# Side-chain replacements in a nanobody against a DUF4375 protein

The target is a DUF4375 domain-containing protein from Blastocatellia, possibly a single domain of it. The site is mostly helical, with a hydrophobic patch bordered by polar side chains and loops.

Target sequence: METEDPLAGIWNDLPLTDDVDENLAWYRRLTRVQQVIYSTSNLTAEVYNGGFHQYFDNSSGLNAPEAADNFQELGLDDVADLVKEAMLVFGSDFPRDREARQAFLEAIPGDEPSEWNPFFLLDDRFYEIIKIPGAPPLHDEDRLTVALKNLVVKADS

Starting nanobody (VHH): QVQLQESGGGLVQPGGSLRLSCIASGRTFSINPAGWFRQVPGKERTFVSGIFVFIGFTYYVNSVKGRFTISRDRAKNTVYLQMNSLKPEDTAVYYCAAQSDRGNSLYWGQGTQVTVSS

Computed backbone of the complex, before any changes:
Amino acid sequence: METEDPLAGIWNDLPLTDDVDENLAWYRRLTRVQQVIYSTSNLTAEVYNGGFHQYFDNSSGLNAPEAADNFQELGLDDVADLVKEAMLVFGSDFPRDREARQAFLEAIPGDEPSEWNPFFLLDDRFYEIIKIPGAPPLHDEDRLTVALKNLVVKADS
Amino acid sequence: QVQLQESGGGLVQPGGSLRLSCIASGRTFSINPAGWFRQVPGKERTFVSGIFVFIGFTYYVNSVKGRFTISRDRAKNTVYLQMNSLKPEDTAVYYCAAQSDRGNSLYWGQGTQVTVSS
Repeated sequence: METEDPLAGIWNDLPLTDDVDENLAWYRRLTRVQQVIYSTSNLTAEVYNGGFHQYFDNSSGLNAPEAADNFQELGLDDVADLVKEAMLVFGSDFPRDREARQAFLEAIPGDEPSEWNPFFLLDDRFYEIIKIPGAPPLHDEDRLTVALKNLVVKADS
Repeated sequence: QVQLQESGGGLVQPGGSLRLSCIASGRTFSINPAGWFRQVPGKERTFVSGIFVFIGFTYYVNSVKGRFTISRDRAKNTVYLQMNSLKPEDTAVYYCAAQSDRGNSLYWGQGTQVTVSS
């Protein structure tokens, strides 16, 4: 029996569509470690690249509820709370369906003034709270990177 | 839309080394995770190595651990696969892959041939 790196299973049976049930079923087949890494790192990558607007516009935004829970599980409660605030921009019933999220986002004025972009201040808060306090500005590591390294070390033991 | 371009394949003797590169192009996208797959003619593509590009976590199929090293350069949107101690069974077309922004499907490169032969 071939032993694989615990993260390799992430590539198995990827859905070909944005269908909510297919994507949730795939996510639920991941190990817990895989779920935590996938959900939180994808949110973080999207938010660094184009903010919460980009995150929710893309397929990975489907897992925002899981990302919030998983940030909390990692002990990053302030980040988890911020994700929940961002989800509430859509109202109390967060739309997992990508087309529904995109329709909502389409009503927000595009690249514009902060008062028209509900995510602008949330993005700024994300960039501030994800940093390791006192760390040099040039490093690739942030609070998520450290938490995930600890999670992976524990899973390998 | 993301485009992936592999390079660095070639012919090498057993025990030799090659370094593959995969350059992602596109304006506003994130690639996470990204990785390498390989395919022998007549068989399915199989996973070789992956990386969560933003946080730098790497993972490997067991048969390449200790011999292959995946890495990235976020500034250049590039992922690398350093292949050392190559064996004839490593002979394959190597494909770069990255998670698509449409569902969880993958963007794929065109492939680069690696041939390990004495």

All structures and binding effects here were computed rather than measured. Numbering runs sequentially along each chain, without an antibody scheme, and every replacement is in the nanobody.

## Trial 1: p.Phe57Ile

Isoleucine replaced CDR2's Phe57, which lay against target Leu7, Ile37, Leu148, Lys149 and Val152. Predicted affinity was lower than for the starting design, which remained the running best. No reliable pose emerged, but the broad ring may have been needed in this background.

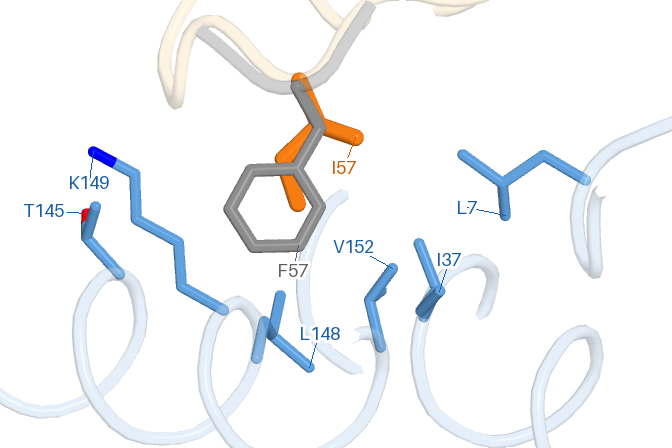
Replacement p.Phe57Ile (old side chain gray, new orange) beside target Leu7, Ile37, Leu148 and Val152 (blue). In every panel, a dashed line is a polar contact in that particular model; the discussion ignores those that don't recur across predictions.

## Trial 2: p.Pro33Ser/p.Gly35Asn/p.Ser105Ala

In CDR1, Pro33 rested on target Trp11 and Gly35 grazed it, while CDR3's Ser105 made a backbone hydrogen bond with target Pro15. The set was predicted to be damaging. Its placement was uncertain, though added polarity beside Trp11 was a plausible cost.

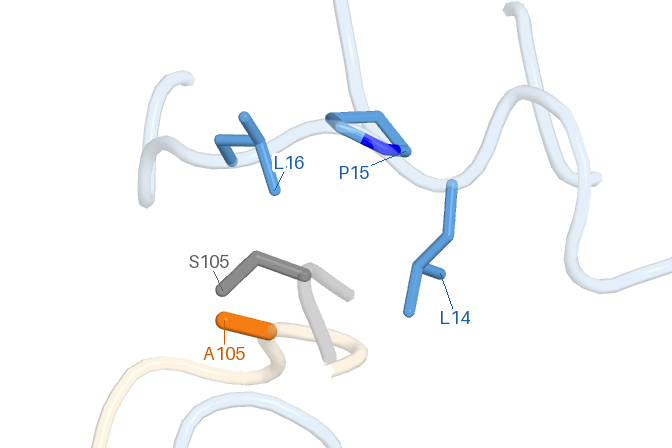
Replacement p.Ser105Ala near target Leu14, Pro15 and Leu16.

## Trial 3: p.Asn32Val

Binder Asn32 hydrogen-bonded to target Ser41 and Asn42 and touched Ala45. Valine here was expected to reduce affinity. There was no dependable pose to inspect, but its side chain cannot form those bonds, which may explain the result.

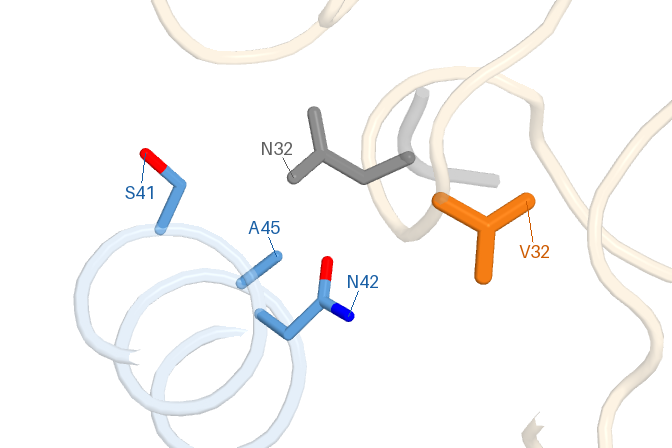
Replacement p.Asn32Val with target Ser41, Asn42 and Ala45.

## Trial 4: p.Phe29Tyr/p.Phe52Val/p.Tyr59Leu/p.Leu106Met

Binder Phe29 was peripheral, whereas Phe52 met target Leu7, Ile10, Ile37 and Tyr38. Binder Tyr59 and Leu106 both contacted target Trp11, the tyrosine adding a hydrogen bond. The predicted effect was negative. The new contacts were unresolved, but removing two aromatic rings may have left the hydrophobic patch poorly covered.

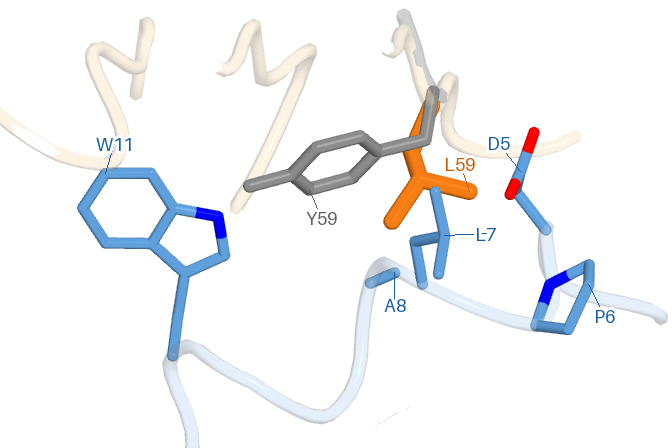
Replacement p.Tyr59Leu, overlaid on the earlier pose, near target Leu7, Ala8 and Trp11.

## Trial 5: p.Pro33Met

Methionine replaced binder Pro33, whose only packing partner was target Trp11. Predicted affinity was much higher, and this became the running best.

Met33 reached target Ile10 and Leu14 as well as Trp11, suggesting that a long, flexible, nonpolar side chain filled space proline could not. Elsewhere, binder Ala97 met target Trp11, and framework Val61 and Ser63 engaged target Glu2. These gains apparently outweighed lost hydrogen bonds to target Tyr38, Ser41 and Arg98.

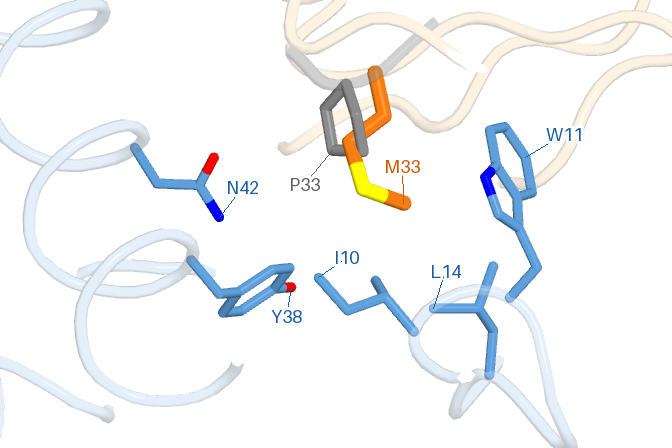
Replacement p.Pro33Met among target Ile10, Trp11, Leu14 and Tyr38.

## Trial 6: p.Ile55Gln/p.Tyr59Phe/p.Asn104Gln

In the Met33 design, binder Ile55 touched target Ser41 and Thr145. Binder Tyr59 hydrogen-bonded to target Trp11, and Asn104 to target Thr17, Asn23 and Ser59. The combination was expected to reduce affinity sharply.

Gln55 gained a bond to target Thr145, but Phe59 lacked the bonding hydroxyl and Gln104 only brushed the target loops. Even conservative replacements can upset hydrogen bonding, the likely problem here.

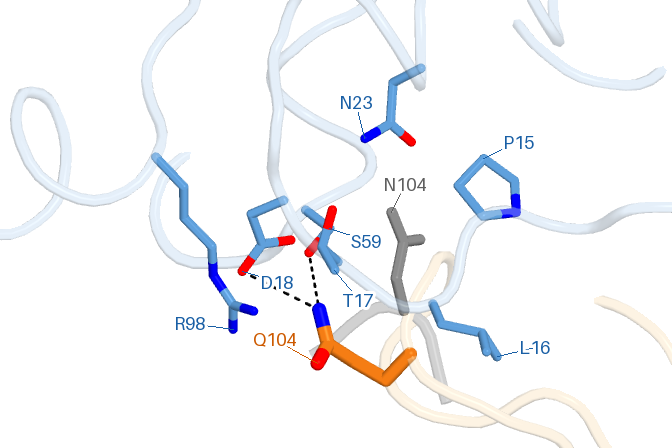
Replacement p.Asn104Gln near target Leu16, Thr17, Asn23 and Ser59.

## Trial 7: p.Phe52Asp/p.Phe54Ala/p.Phe57Met

These CDR2 rings covered target helices: Phe52 at Ile10 and Ile37, Phe54 at Thr44, Ala45 and Tyr48, and Phe57 at Leu148 and Lys149. Replacing them was predicted to be severely damaging. No convincing complex resulted, plausibly because packing surface was removed and a charge faced nonpolar residues.

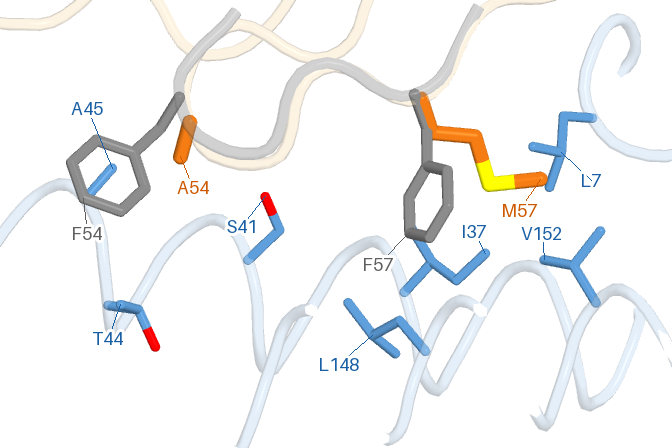
Replacements p.Phe57Met/p.Phe54Ala, overlaid on the earlier pose, with target Ile37, Thr44, Ala45 and Leu148.

## Trial 8: p.Phe29Ile/p.Met33Thr/p.Gly103Tyr

Binder Phe29 skimmed target Asn49, Met33 spanned target Ile10, Trp11 and Leu14, and the Gly103 backbone bonded to target Ser59. Predicted affinity was far lower. Thr33 kept only Trp11, while Ile29 and Tyr103 found no lasting partners. Shortening residue 33 probably contributed, though it was not tested alone.

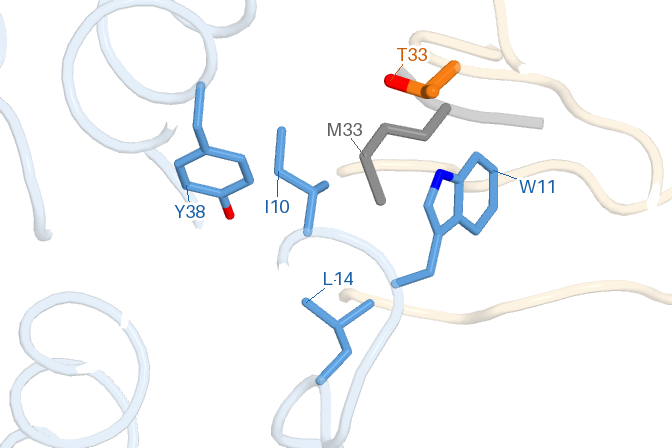
Replacement p.Met33Thr beside target Ile10, Trp11 and Leu14.

## Trial 9: p.Ala34Gly/p.Tyr59Pro/p.Gly103Phe/p.Leu106Asp

Binder Tyr59, Leu106 and, marginally, Ala34 contacted target Trp11, while Gly103 bonded to target Ser59. The predicted effect was strongly negative.

The pose shifted, Pro59 touched Trp11 without a hydrogen bond, and Asp106 disengaged. Gly34 and Phe103 made only glancing contacts. Aspartate probably suited the nonpolar surface poorly, and proline may have strained the backbone.

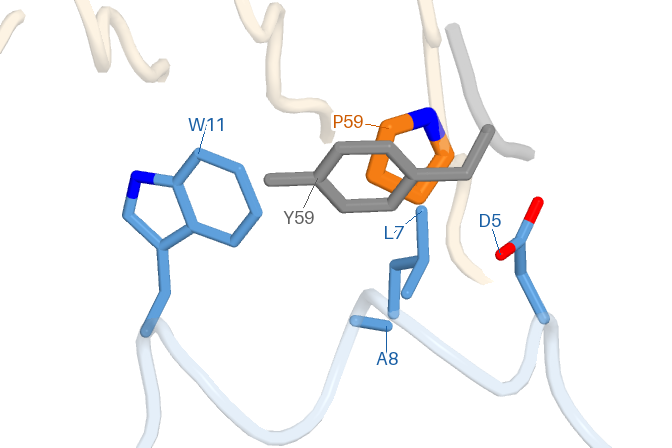
Replacement p.Tyr59Pro with target Asp5, Leu7, Ala8 and Trp11.

## Trial 10: p.Phe29Leu/p.Phe54Met/p.Phe57Lys/p.Asp101Arg

Binder Phe29 sat at the rim, Phe54 and Phe57 covered target helices, and Asp101 hydrogen-bonded to target Ser59 and Ser60, close to Glu46. This set was expected to reduce affinity greatly. Without a trustworthy pose the cause was unclear, but any benefit of placing arginine near Glu46 was evidently insufficient.

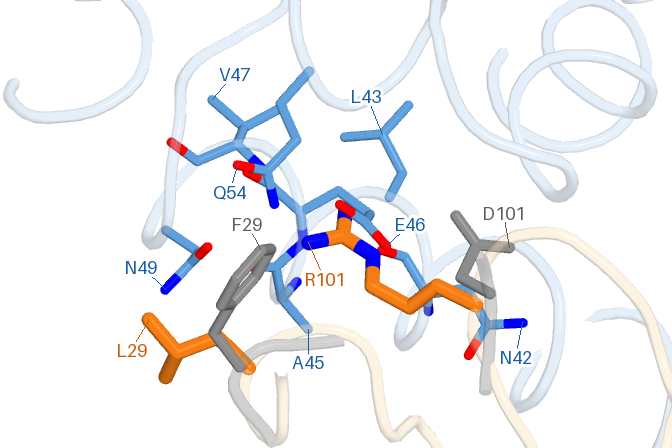
Replacements p.Asp101Arg/p.Phe29Leu, overlaid on the earlier pose, near target Glu46, Asn49 and Gln54.

## Trial 11: p.Phe29Ser/p.Phe57Ile/p.Arg102Ala

Binder Phe57 leaned on target Leu148 and Lys149. Binder Phe29 only grazed target Asn49, as Arg102 did target Asn58, Ser59 and Arg98. The replacements were predicted to be advantageous and joined Met33 in the running best.

Ile57 contacted target Leu148 and Val152, the Ala102 backbone bonded to target Arg98, and binder Ser30 gained a bond to target Asn58. Ser29 stayed marginal. Since p.Phe57Ile alone had fared worse in trial 1, its companions or the Met33 background may have accommodated or offset it.

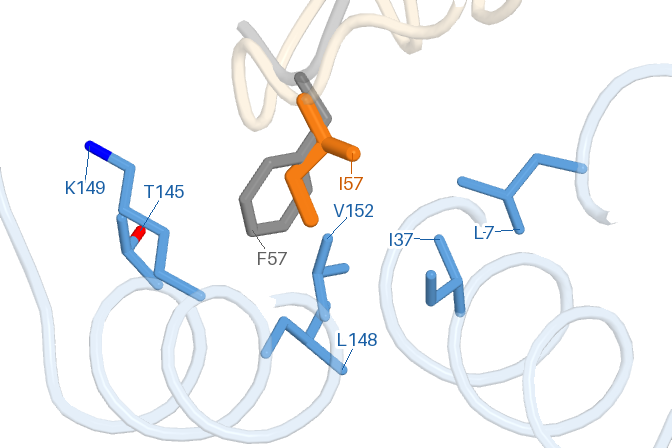
Replacement p.Phe57Ile near target Leu148, Lys149 and Val152.

## Trial 12: p.Ala98Gly/p.Asp101Tyr/p.Leu106Pro

Within CDR3, Ala98 had no regular partner, Asp101 bonded to target Ser59 and Ser60, and Leu106 covered target Trp11 and Leu14. Predicted affinity was much lower.

Tyr101 merely rested on target Glu46, Pro106 kept only Leu14, and binder Ser30 lost its hydrogen bonds. Gly98 scarcely reached Trp11. Disruption of the polar network was a likely cause.

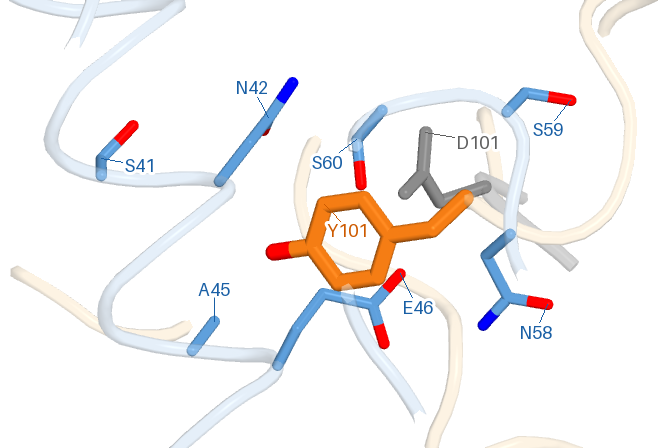
Replacement p.Asp101Tyr with target Glu46, Asn58, Ser59 and Ser60.

## Trial 13: p.Ser30Gly/p.Met33Phe/p.Leu106Ala

Binder Ser30 bonded to target Glu46, Gln54 and Asn58, while Met33 and Leu106 pressed against target Trp11. The trio was predicted to be highly damaging and could not be placed reliably. The missing hydroxyl, a rigid ring at 33 or reduced bulk at 106 could each have contributed.

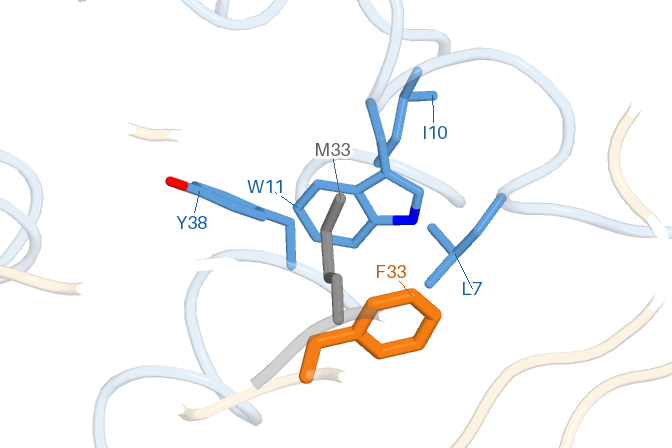
Replacement p.Met33Phe among target Leu7, Ile10, Trp11 and Tyr38.

## Trial 14: p.Ile55Thr/p.Gln99Leu/p.Gly103Asp/p.Ser105Ala

Binder Ile55 touched target Ser41. In CDR3, Gln99 brushed target Trp11 and Leu14, Ser105 brushed target Leu16, and Gly103 now lacked a stable contact. The set was expected to enhance affinity and became the running best.

Thr55 added target Leu148 and Leu99 settled against target Leu14, although binder Leu106 lost that partner. Binder Met33 reached target Tyr38, and Asn32 bonded to target Asn42. With Asp103 and Ala105 largely uninvolved, improved packing was a plausible explanation, but no single replacement could be credited.

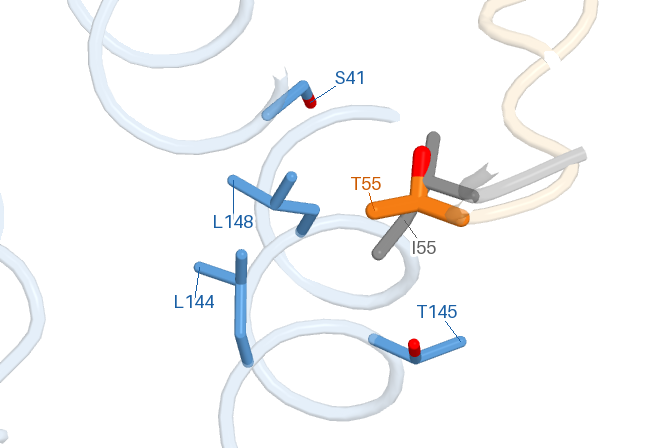
Replacement p.Ile55Thr beside target Ser41, Thr145 and Leu148.

## Trial 15: p.Ser29Arg/p.Ser30Asn/p.Asn32Tyr/p.Gly35Asp

In CDR1, Ser30 bonded to target Glu46, Gln54 and Asn58, and Asn32 to target Asn42 and Glu46. Binder Ser29 and Gly35 made only light contact. The predicted effect was strongly negative, so the set was dropped.

All the new residues formed hydrogen bonds, variously with target Asn49, Glu46 and Trp11. However, binder Phe47, Phe52 and Tyr59 lost packing against target Trp11, Ile10 and Ala8, respectively. The new polar contacts probably could not repay the disturbance to the hydrophobic patch.

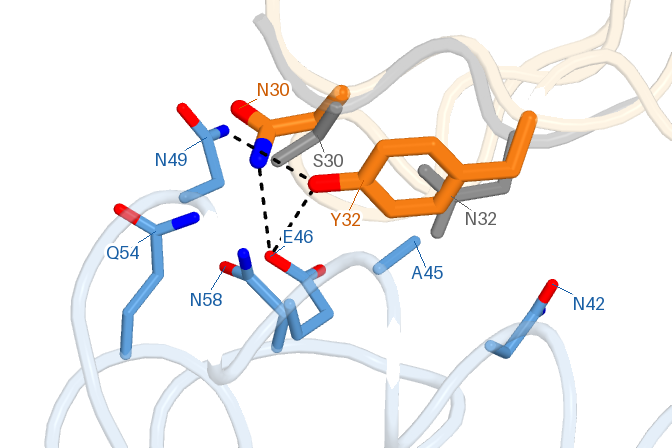
Replacements p.Asn32Tyr/p.Ser30Asn near target Asn42, Glu46, Asn49 and Asn58.

## The final design and what the target favors

The best design came from trial 14 and carried p.Phe29Ser/p.Pro33Met/p.Ile55Thr/p.Phe57Ile/p.Gln99Leu/p.Arg102Ala/p.Gly103Asp/p.Ser105Ala. Its predicted affinity was far higher than at the start, and its interface was modelled with confidence.

Final sequence: QVQLQESGGGLVQPGGSLRLSCIASGRTSSINMAGWFRQVPGKERTFVSGIFVFTGITYYVNSVKGRFTISRDRAKNTVYLQMNSLKPEDTAVYYCAALSDADNALYWGQGTQVTVSS

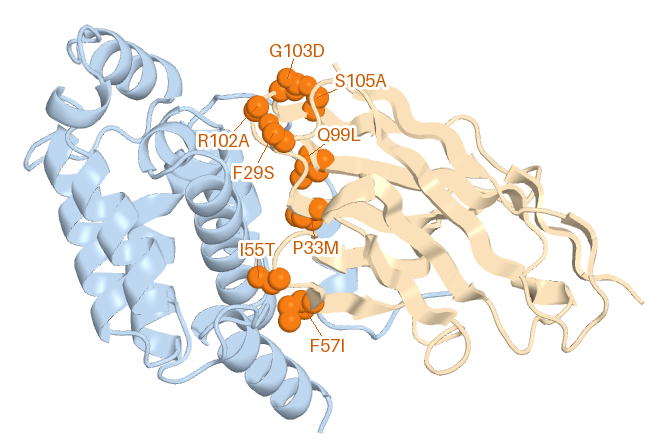
The final complex, with the target pale blue, the binder pale orange and changed side chains as orange spheres.

The predictions favor nonpolar coverage around target Trp11. Methionine at binder position 33 has the clearest support, alongside Phe37, Phe47, Tyr59 and Leu106. They also favor keeping binder Phe52, Phe54 and a hydrophobic residue at 57 against the helices, with compact hydrogen-bonding residues (Ser30, Asn32, Asp101 and Asn104) along the polar border.

They disfavor adding charge to the hydrophobic patch, removing several CDR2 rings together, and enlarging the residues of the polar network. Most of that evidence came from combined replacements, so it describes regions more securely than individual positions.